Student: The target is the plasmid pRiA4b Orf3-like domain-containing protein: MTDQIVRIRITLDDMQPAIWRRVELPASNSLRTLHLAIQAVMLFENYHLFRFDVGEASYGIPLDDDWMGPPTRDAANIRLGKLIERGVTTFIYTYDFGDDWRHSVEIEGVFPAESETDYPRFVDGERRAPPEDVGGLPGFEEFLDAVAKPRHSARKSMLEWYGRPFDPADISPDEIHTRMAKLAKRRAQGKTAHAKSLST

The starting nanobody, numbered sequentially along its chain, is: EVQLVESGGGLVQPGGSLRLSCAASGFTFSSHLMHWVRQAPGKGLEWIGRINFRGRTDYAPSLKSLVTISRDNSKNTLYLQMNSLRAEDTATYYCVRIESSPRYGLFQHWGQGTTVTVSS

Here is the predicted structure of the unmutated complex.
């Protein structure tokens, strides 16, 4: 294989019990691809802005009035392999600047690609991530309390708002695998289309 | 009716210290992420740092050793402590609350600002 595979652990900060995922991506993949992988394994909907903070540099979607940190560089323009060459082992991923879903990201290792394996891929994880737009950590704590108690006054309205079952222990692995498979397919299709354009 | 009112600005000498306050009303302050931002005359906005509802802080790398953000949820007040002030710290200082909206939208609630002048 021409790509090395990076194993990455993503932990949602300030939650107990810990909410975390482990993924594997080619070192040639960008931070934008890592963002899409995190969205998939956390079952987020990619409705909001995001940012990676890596040392003194920020990567995300460059915006005209980007005042919330160091100037944001395009996440599509930095590869995981480059971060590894710079000695980066940990960094921060923030999704939704209002709800402030801060994640600690750790590079656990670099390995040869496994035969018969499509990348990016989901490895393992624990605990269901917050519902989109639940209102940050305070909203999620209230949501968890409400769904845990049959007689909680907000239970019915919160479950109706969410619109589907919520089990804090169920990460929905089949849905995660489906989302990750779509991401891996899009990466493979992009490589094929690029190779065709060069050959003609 | 979200309201943010900064205070504590004024004239200080180089090397001095100053604490700014931001009084919040119209929302549940204790449950919100808060930011400090400044704008020097004729310059763009410069992010200083943020503090989440549990007190975790993050700072601009260039300012990390010079500032401290804190909050007192019982008084609905956000603070910025600045030390070793320099002429380049002359600016209007704002507290800001962010609220996300769908489709990459952000609603921003700004105070009026308080002006700090560091003069020789």
């Amino acid at each position: 294989m021409t790509d090395q595979i990076v194993r990455i652990r993503i932990t949602l900060d300030d939650m107990q019990p810990a909410i975390w995922r482990r993924v594997e991506l080619p070192a040639s993949n960008s931070l934008r691809t890592l963002h899409l992988a995190i969205q998939a394994v956390m079952l987020f909907e990619n409705y909001h802005l995001f940012r990676f903070d890596v040392g003194e540099a920020s990567y995300g979607i460059p915006l005209d009035d980007d005042w919330m940190g160091p100037p944001t560089r395009d996440a599509a323009n930095i590869r995981l392999g480059k971060l590894i060459e710079r000695g980066v082992t940990t960094f921060i991923y923030t999704y939704d600047f209002g709800d402030d879903w801060r994640h600690s990201v750790e590079i656990e290792g670099v390995f040869p690609a496994e035969s018969e394996t499509d990348y990016p891929r989901f490895v393992d994880g624990e605990r269901r991530a917050p519902p989109e737009d639940v209102g940050g950590l305070p909203g999620f704590e209230e949501f968890l309390d409400a769904v845990a108690k049959p007689r909680h006054s907000a239970r019915k309205s919160m479950l109706e708002w969410y619109g589907r079952p919520f089990d804090p222990a169920d990460i929905s692995p089949d849905e995660i695998h489906t989302r990750m498979a779509k991401l891996a397919k899009r990466r493979a299709q992009g490589k094929t289309a690029h190779a065709k354009s060069l050959s003609t | 009716e979200v309201q943010l009112v900064e205070s504590g600005g004024g004239l200080v000498q180089p090397g001095g210290s100053l604490r700014l306050s931001c009084a919040a009303s119209g929302f549940t302050f204790s449950s919100h992420l808060m930011h400090w931002v400044r704008q020097a005359p004729g310059k763009g906005l410069e992010w200083i740092g943020r503090i989440n509802f549990r007190g975790r802080t993050d700072y601009a790398p260039s300012l990390k050793s010079l500032v401290t953000i804190s909050r007192d949820n019982s008084k609905n007040t956000l603070y910025l402590q600045m030390n070793s002030l320099r002429a380049e710290d002359t600016a209007t200082y704002y507290c800001v609350r962010i609220e996300s909206s769908p489709r990459y939208g952000l609603f921003q609630h700004w105070g009026q600002g308080t002006t700090v002048t560091v003069s020789s």

Tutor: Every structure and binding outcome here is computed, and none is measured.

Student: Could Phe53Tyr in the binder's CDR2 weaken the interaction with the target?

Tutor: Unlikely; predicted binding stays similar. Both rings rest against target Leu137 and Pro138, and the tyrosine adds a hydrogen bond to target Glu141. That bond brings no clear benefit, so the starting design remains the parent sequence.

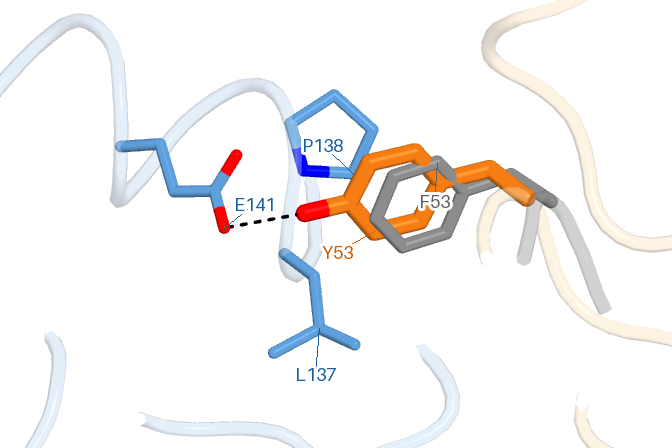
Phe53Tyr is shown with the old side chain gray, the new one orange, and target Leu137, Pro138 and Glu141 blue. The close-ups each come from a single predicted structure, whose polar contacts are dashed; the text counts only contacts that most of the models share.

Student: Would you expect Phe53Leu with the CDR3 substitutions Ser100Thr, Ser101Ala and Arg103Pro to help the binder engage?

Tutor: No, they are predicted to hinder engagement. Binder positions 101 and 103 lose their backbone hydrogen bonds to target His48 and Tyr47, respectively, although neighboring residues gain contacts. Proline lacks a backbone NH and restricts loop shape, which may contribute, but this variant cannot separate the four substitutions.

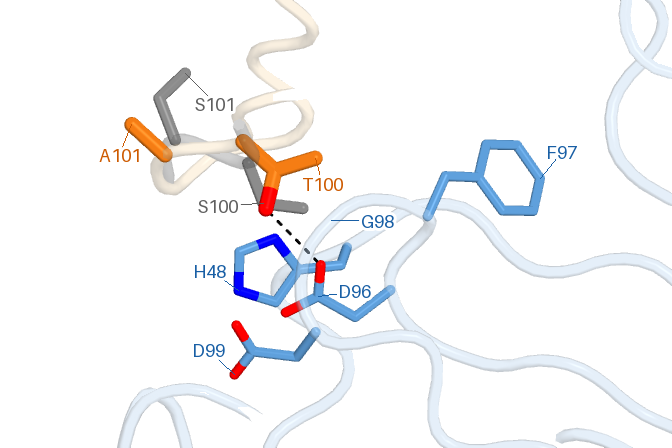
Ser100Thr and Ser101Ala appear with target His48, Asp96, Phe97 and Gly98.

Student: Does Arg54Tyr in CDR2 reduce how well the binder holds on?

Tutor: No, the modelled hold is about the same. Arginine forms a salt bridge with target Glu141 and a hydrogen bond to the backbone of target Asp14. Tyrosine instead hydrogen-bonds to Glu141 and lies against it and target Leu137, which plausibly compensates. The parent sequence keeps arginine.

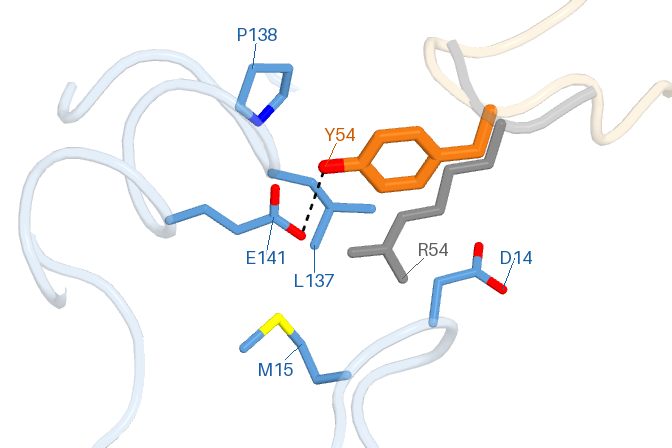
Arg54Tyr is shown near target Asp14, Leu137 and Glu141.

Student: Relative to the parent sequence, would Leu33Gln and His35Tyr in CDR1, with Arg50Lys and Arg56Glu in CDR2, raise or lower binding?

Tutor: Lower it sharply, in the prediction, and no reliable pose emerges. In the parent sequence, Leu33 and Arg50 meet target Asp100, His35 touches target Trp67, and Arg56 pairs with target Asp14. Putting glutamate beside that aspartate could cause repulsion, though any of the four may share responsibility.

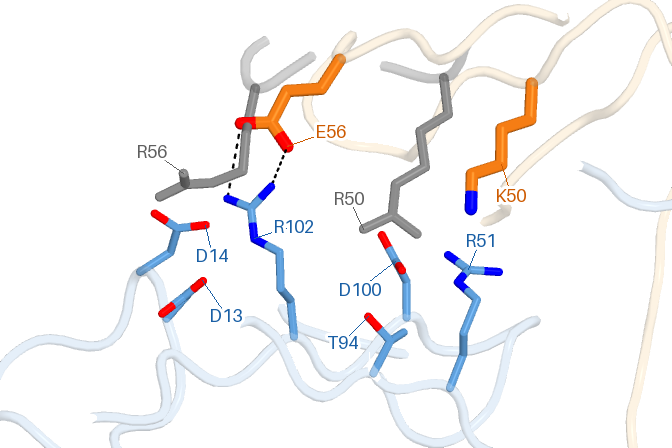
Arg56Glu and Arg50Lys appear with target Asp14, Asp100 and Arg102.

Student: In which direction does Gly105Pro in CDR3 push binding?

Tutor: Upward, as computed, so this variant becomes the parent sequence. Neither residue touches the target consistently. Elsewhere, binder His35 gains contact with target Met68, while binder Tyr104 loses packing against target His48 and Leu49. These contacts don't explain the gain; proline may steady the loop in a useful shape.

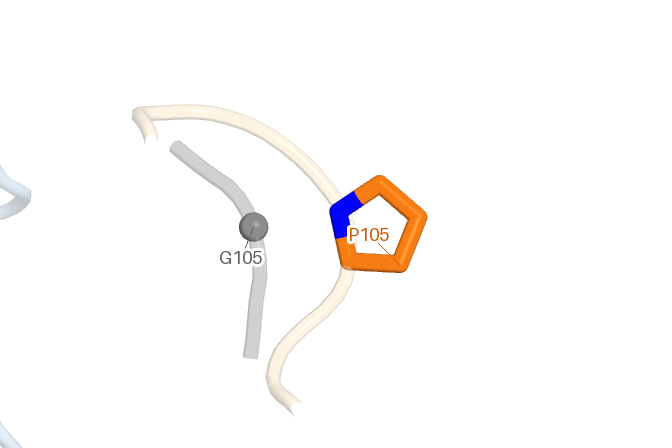
Gly105Pro is shown with the old binder superimposed on the new pose.

Student: Hypothetically, would Ser31Arg in CDR1 make binding worse or better?

Tutor: Better, by prediction, and it is carried forward. Arginine keeps serine's contact with target Pro138 and reaches target Glu142 to form a salt bridge. A long, positive side chain seems to suit this acidic helix, although binder Ser100 also switches hydrogen-bond partners, from target Asp96 and Asp99 to His48.

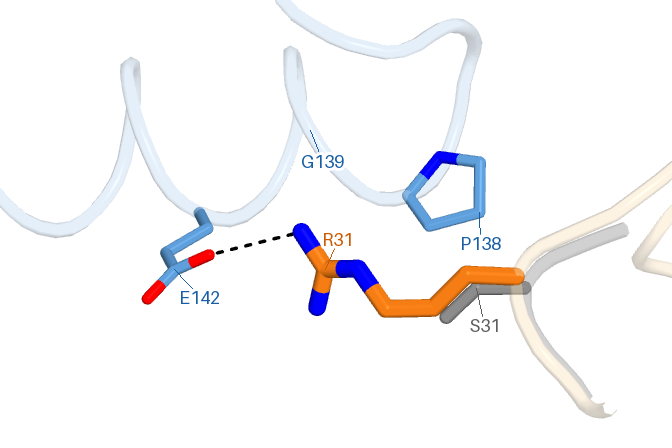
Ser31Arg appears beside target Pro138, Gly139 and Glu142.

Student: Could Gln108His in CDR3 weaken the interaction?

Tutor: Yes, it is predicted to weaken it. Glutamine both rests against target Trp67 and hydrogen-bonds to it. Histidine keeps the packing but bonds to target Asp65 instead. The flexible amide may fit beside the tryptophan better than a ring does, and glutamine stays.

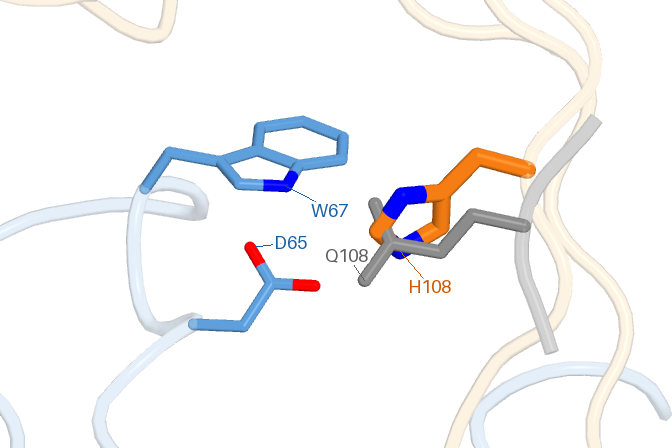
Gln108His is shown with target Asp65 and Trp67.

Student: Would you expect His32Tyr in CDR1, with Pro102Val, Pro105Gly and Leu106Ile in CDR3, to help engagement?

Tutor: No, modelled engagement suffers. Binder position 32 has no consistent contact either way. The two prolines lean on target Tyr47 and Leu49, which their replacements only graze, and isoleucine loses leucine's contact with target Phe97. Looser CDR3 packing is a reasonable explanation for the combined effect.

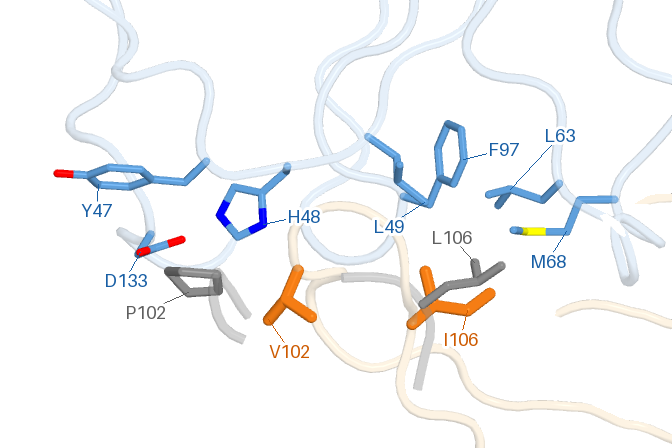
Leu106Ile and Pro102Val appear with target Tyr47, Leu49, Met68 and Phe97.

Student: Does Asp58Thr in CDR2 reduce the binder's hold?

Tutor: Yes, the predicted hold is reduced. Aspartate forms a salt bridge with target Arg102, which neutral threonine hardly contacts. Binder Arg50 and Arg56 also lie near that target arginine, so the negative charge probably helps offset a crowd of positive ones.

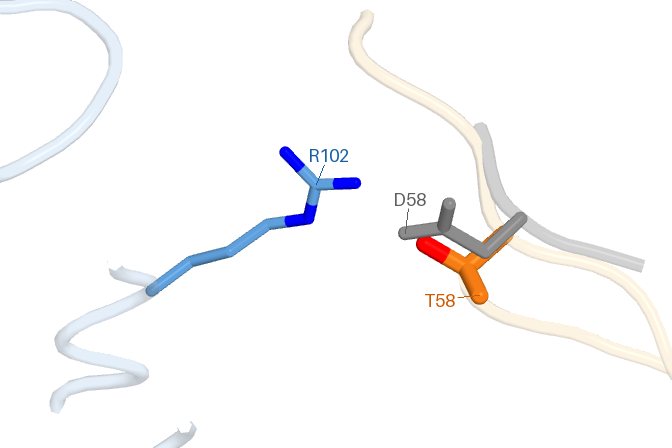
Asp58Thr is shown beside target Arg102.

Student: Would Phe29Ile, Phe53Tyr, Ser101Lys and Pro102Ser, spanning all three CDRs, raise or lower binding?

Tutor: Raise it, according to the prediction, and all four enter the parent sequence. Binder Lys101 lies along target Val134 and Gly135 and makes a backbone hydrogen bond to target Asp99, whereas serine only brushes the target. Binder Ser102 trades proline's contact with target Tyr47 for a backbone hydrogen bond to His48. Binder Tyr53 bonds to target Glu141, and position 29 still lacks a regular partner. Since Phe53Tyr alone is neutral in the starting design, the CDR3 pair is a plausible source of the gain, but nothing isolates it.

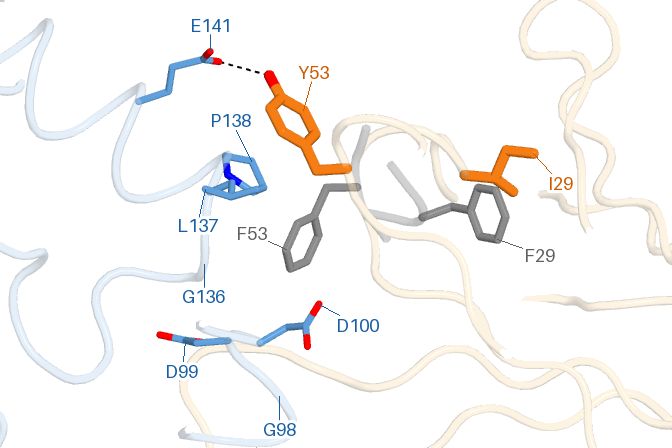
Phe53Tyr and Phe29Ile appear with target Leu137, Pro138 and Glu141.

Student: In which direction does Leu33Tyr in CDR1 push binding?

Tutor: Steeply downward, as modelled. Tyrosine keeps leucine's contact with target Asp100 and adds a hydrogen bond to it. However, binder Arg50 loses its salt bridge to that aspartate, and binder Asn52 loses its hydrogen bond to target Asp14. The larger ring seems to disrupt more than it supplies.

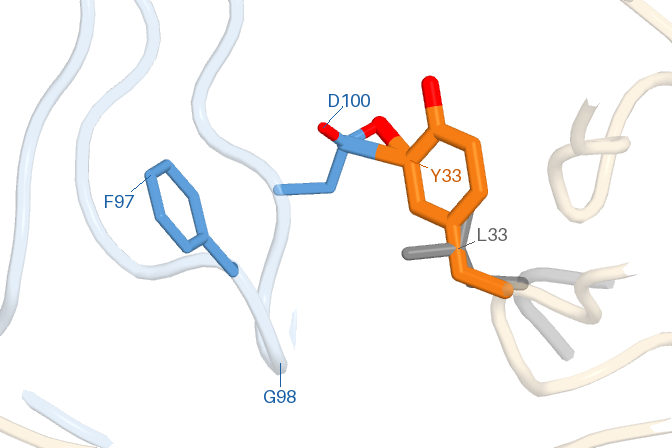
Leu33Tyr is shown with target Phe97, Gly98 and Asp100.

Student: Would Arg54Gly, Arg56Gln and Asp58Tyr in CDR2, plus Leu106Gly in CDR3, make binding worse or better?

Tutor: Much worse, by prediction, and the binder cannot be placed with confidence. The three CDR2 substitutions remove the charges that pair with target Glu141, Asp14 and Arg102, respectively. Leu106Gly removes a side chain nestled against target Met68, Phe97 and Gly98. How the damage divides among them is unknown.

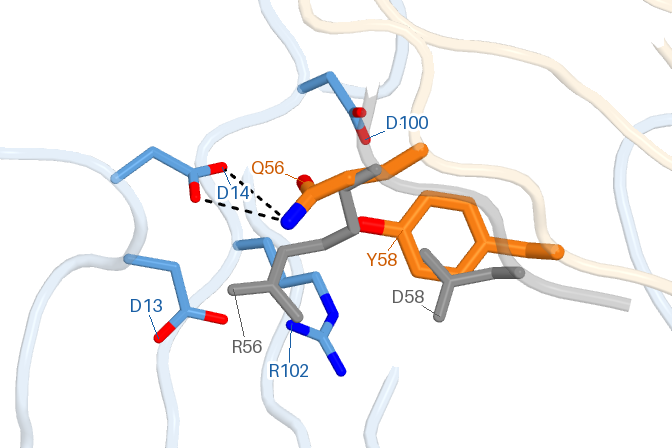
Arg56Gln and Asp58Tyr appear with target Asp13, Asp14 and Arg102.

Student: Could Tyr53Arg in CDR2 weaken the interaction?

Tutor: Yes, a large loss is predicted, with no dependable pose. Tyrosine covers target Leu137 and Pro138 and bonds to target Glu141. Arginine might seem a good partner for that glutamate, but phenylalanine and tyrosine perform similarly here, suggesting that packing against the nonpolar patch matters more.

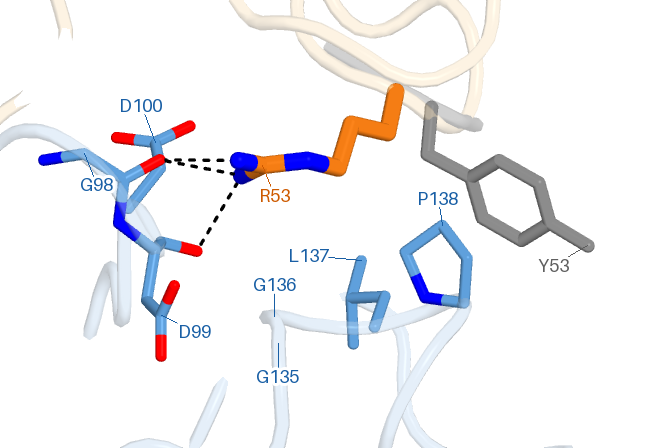
Tyr53Arg is shown near target Gly136, Leu137 and Pro138.

Student: Would you expect Asn52Leu in CDR2, with Lys101Ser, Pro105Gly and Leu106Tyr in CDR3, to help engagement?

Tutor: No, they are expected to hinder it greatly. Binder Leu52 cannot reproduce asparagine's hydrogen bond to target Asp14, and binder Ser101 gives up lysine's contacts with target Asp99, Val134 and Gly135. Glycine may also loosen the loop. Binder Tyr106 still meets target Met68 and Phe97, as leucine does.

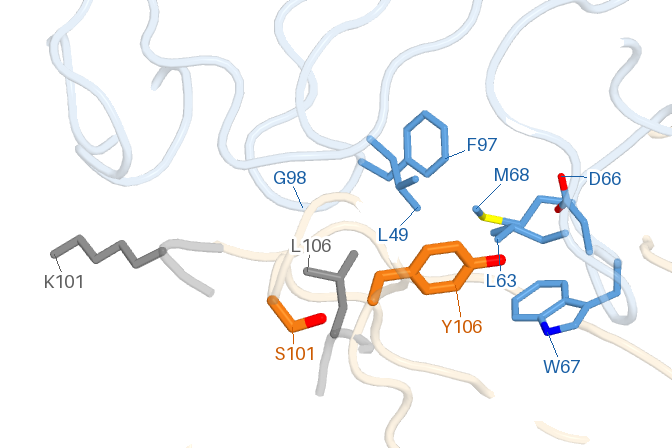
Leu106Tyr and Lys101Ser appear with target Leu49, Met68 and Phe97.

Student: Do His32Tyr and Leu33Ala in CDR1, together with Asn52Ser and Lys101Ser, reduce the hold?

Tutor: Yes, the computed hold is far weaker. Binder Ala33 still touches target Asp100, and Tyr32 finds no stable partner. Binder Ser52 loses the hydrogen bond to target Asp14, while Ser101 exchanges lysine's contacts for a backbone bond to target His48. Both this variant and the previous one alter positions 52 and 101, which casts suspicion on those changes without proving either responsible.

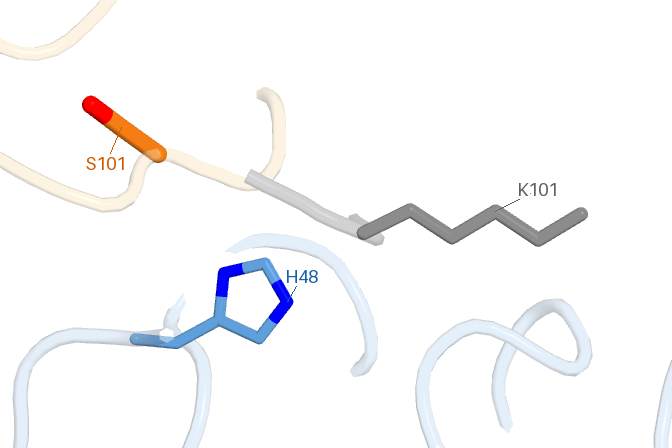
Lys101Ser is shown by target His48, with the old binder overlaid on the new pose.

Student: Relative to the parent sequence, would Leu106Tyr alone raise or lower binding?

Tutor: Neither; predicted binding is essentially unchanged, and leucine stays. Tyrosine preserves the packing against target Met68, Phe97 and Gly98 and adds a hydrogen bond to the Phe97 backbone. The large loss in the earlier variant containing it therefore probably comes from the other substitutions or their combination.

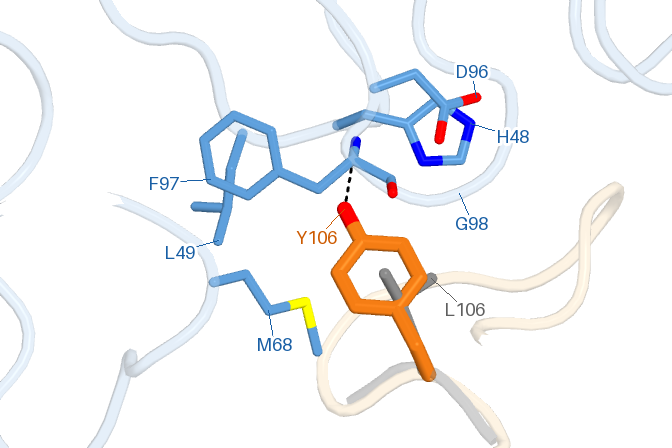
Leu106Tyr appears with target Met68, Phe97 and Gly98.

Student: In which direction does Ile98Lys in CDR3 push binding?

Tutor: Far downward in the prediction, leaving the pose uncertain. Isoleucine sits against target Trp67 and Met68, among several nonpolar binder residues surrounding that tryptophan. Lysine would probably bury a charge there, giving up favorable contact with water.

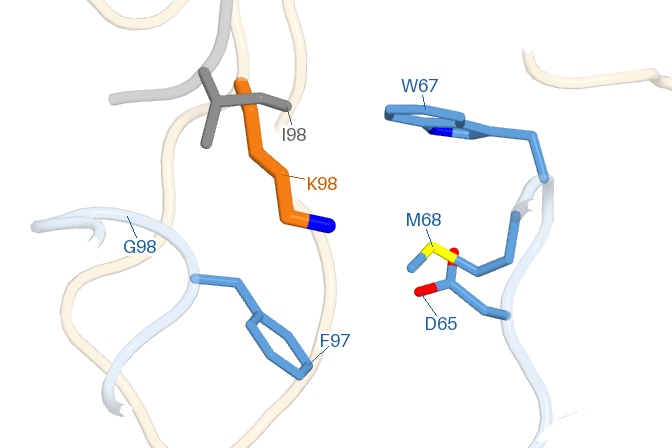
Ile98Lys is shown near target Trp67, Met68 and Phe97.

Student: Hypothetically, would Ser100Ala in CDR3 make binding worse or better?

Tutor: Neither, as modelled, so serine remains. Both residues touch target Gly135, and in this parent sequence serine has no regular hydrogen bond to the target, which may make its hydroxyl dispensable. Binder Tyr53 also loses its contacts with target Glu141 at no evident cost.

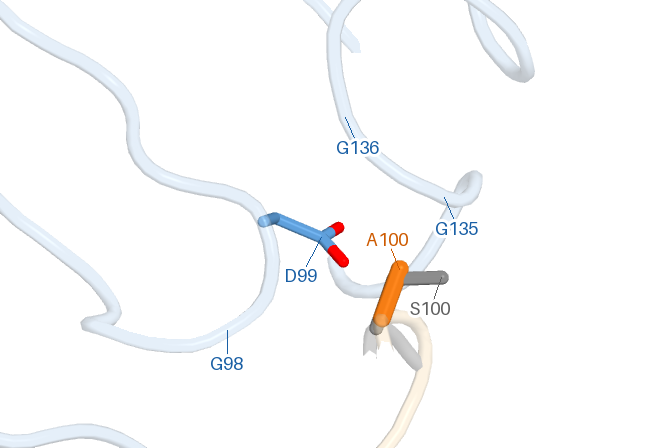
Ser100Ala appears with target Gly98, Asp99, Gly135 and Gly136.

Student: Which design comes out best overall?

Tutor: The one carrying Phe29Ile, Ser31Arg, Phe53Tyr, Ser101Lys, Pro102Ser and Gly105Pro. It is predicted to bind far better than the starting design, with a confidently modelled interface. Its sequence is: EVQLVESGGGLVQPGGSLRLSCAASGFTISRHLMHWVRQAPGKGLEWIGRINYRGRTDYAPSLKSLVTISRDNSKNTLYLQMNSLRAEDTATYYCVRIESKSRYPLFQHWGQGTTVTVSS

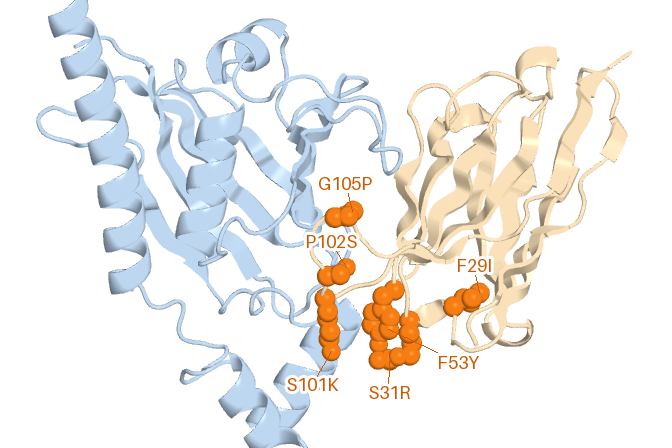
The final complex shows the target in pale blue, the binder in pale orange, and side chains that differ from the start as orange spheres.

Student: What does this target want from a binder?

Tutor: The predictions favor a largely nonpolar cradle for target Trp67 and Met68, built from binder His35, Val37, Leu45, Trp47, Val96, Ile98 and Trp110, with Gln108 adding a hydrogen bond. Nearby, binder position 106 accepts leucine or tyrosine.

They also favor matched polar partners: binder Arg31 with target Glu142, binder Arg50 with target Asp100, binder Asn52 and Arg56 with target Asp14, and binder Asp58 with target Arg102. Of these, only Arg31 and Asp58 are supported by single substitutions. An aromatic ring suits binder position 53, and position 54 takes arginine or tyrosine. In CDR3, proline is preferred to glycine at 105, while Lys101 and Ser102 are favored as part of a group.

The changes to avoid, on these predictions, are a positive charge at binder position 53 or 98, a bulky ring at 33, histidine at 108, and loss of the acid at 58. An extra hydrogen bond is not enough by itself, especially if it displaces the interactions around it.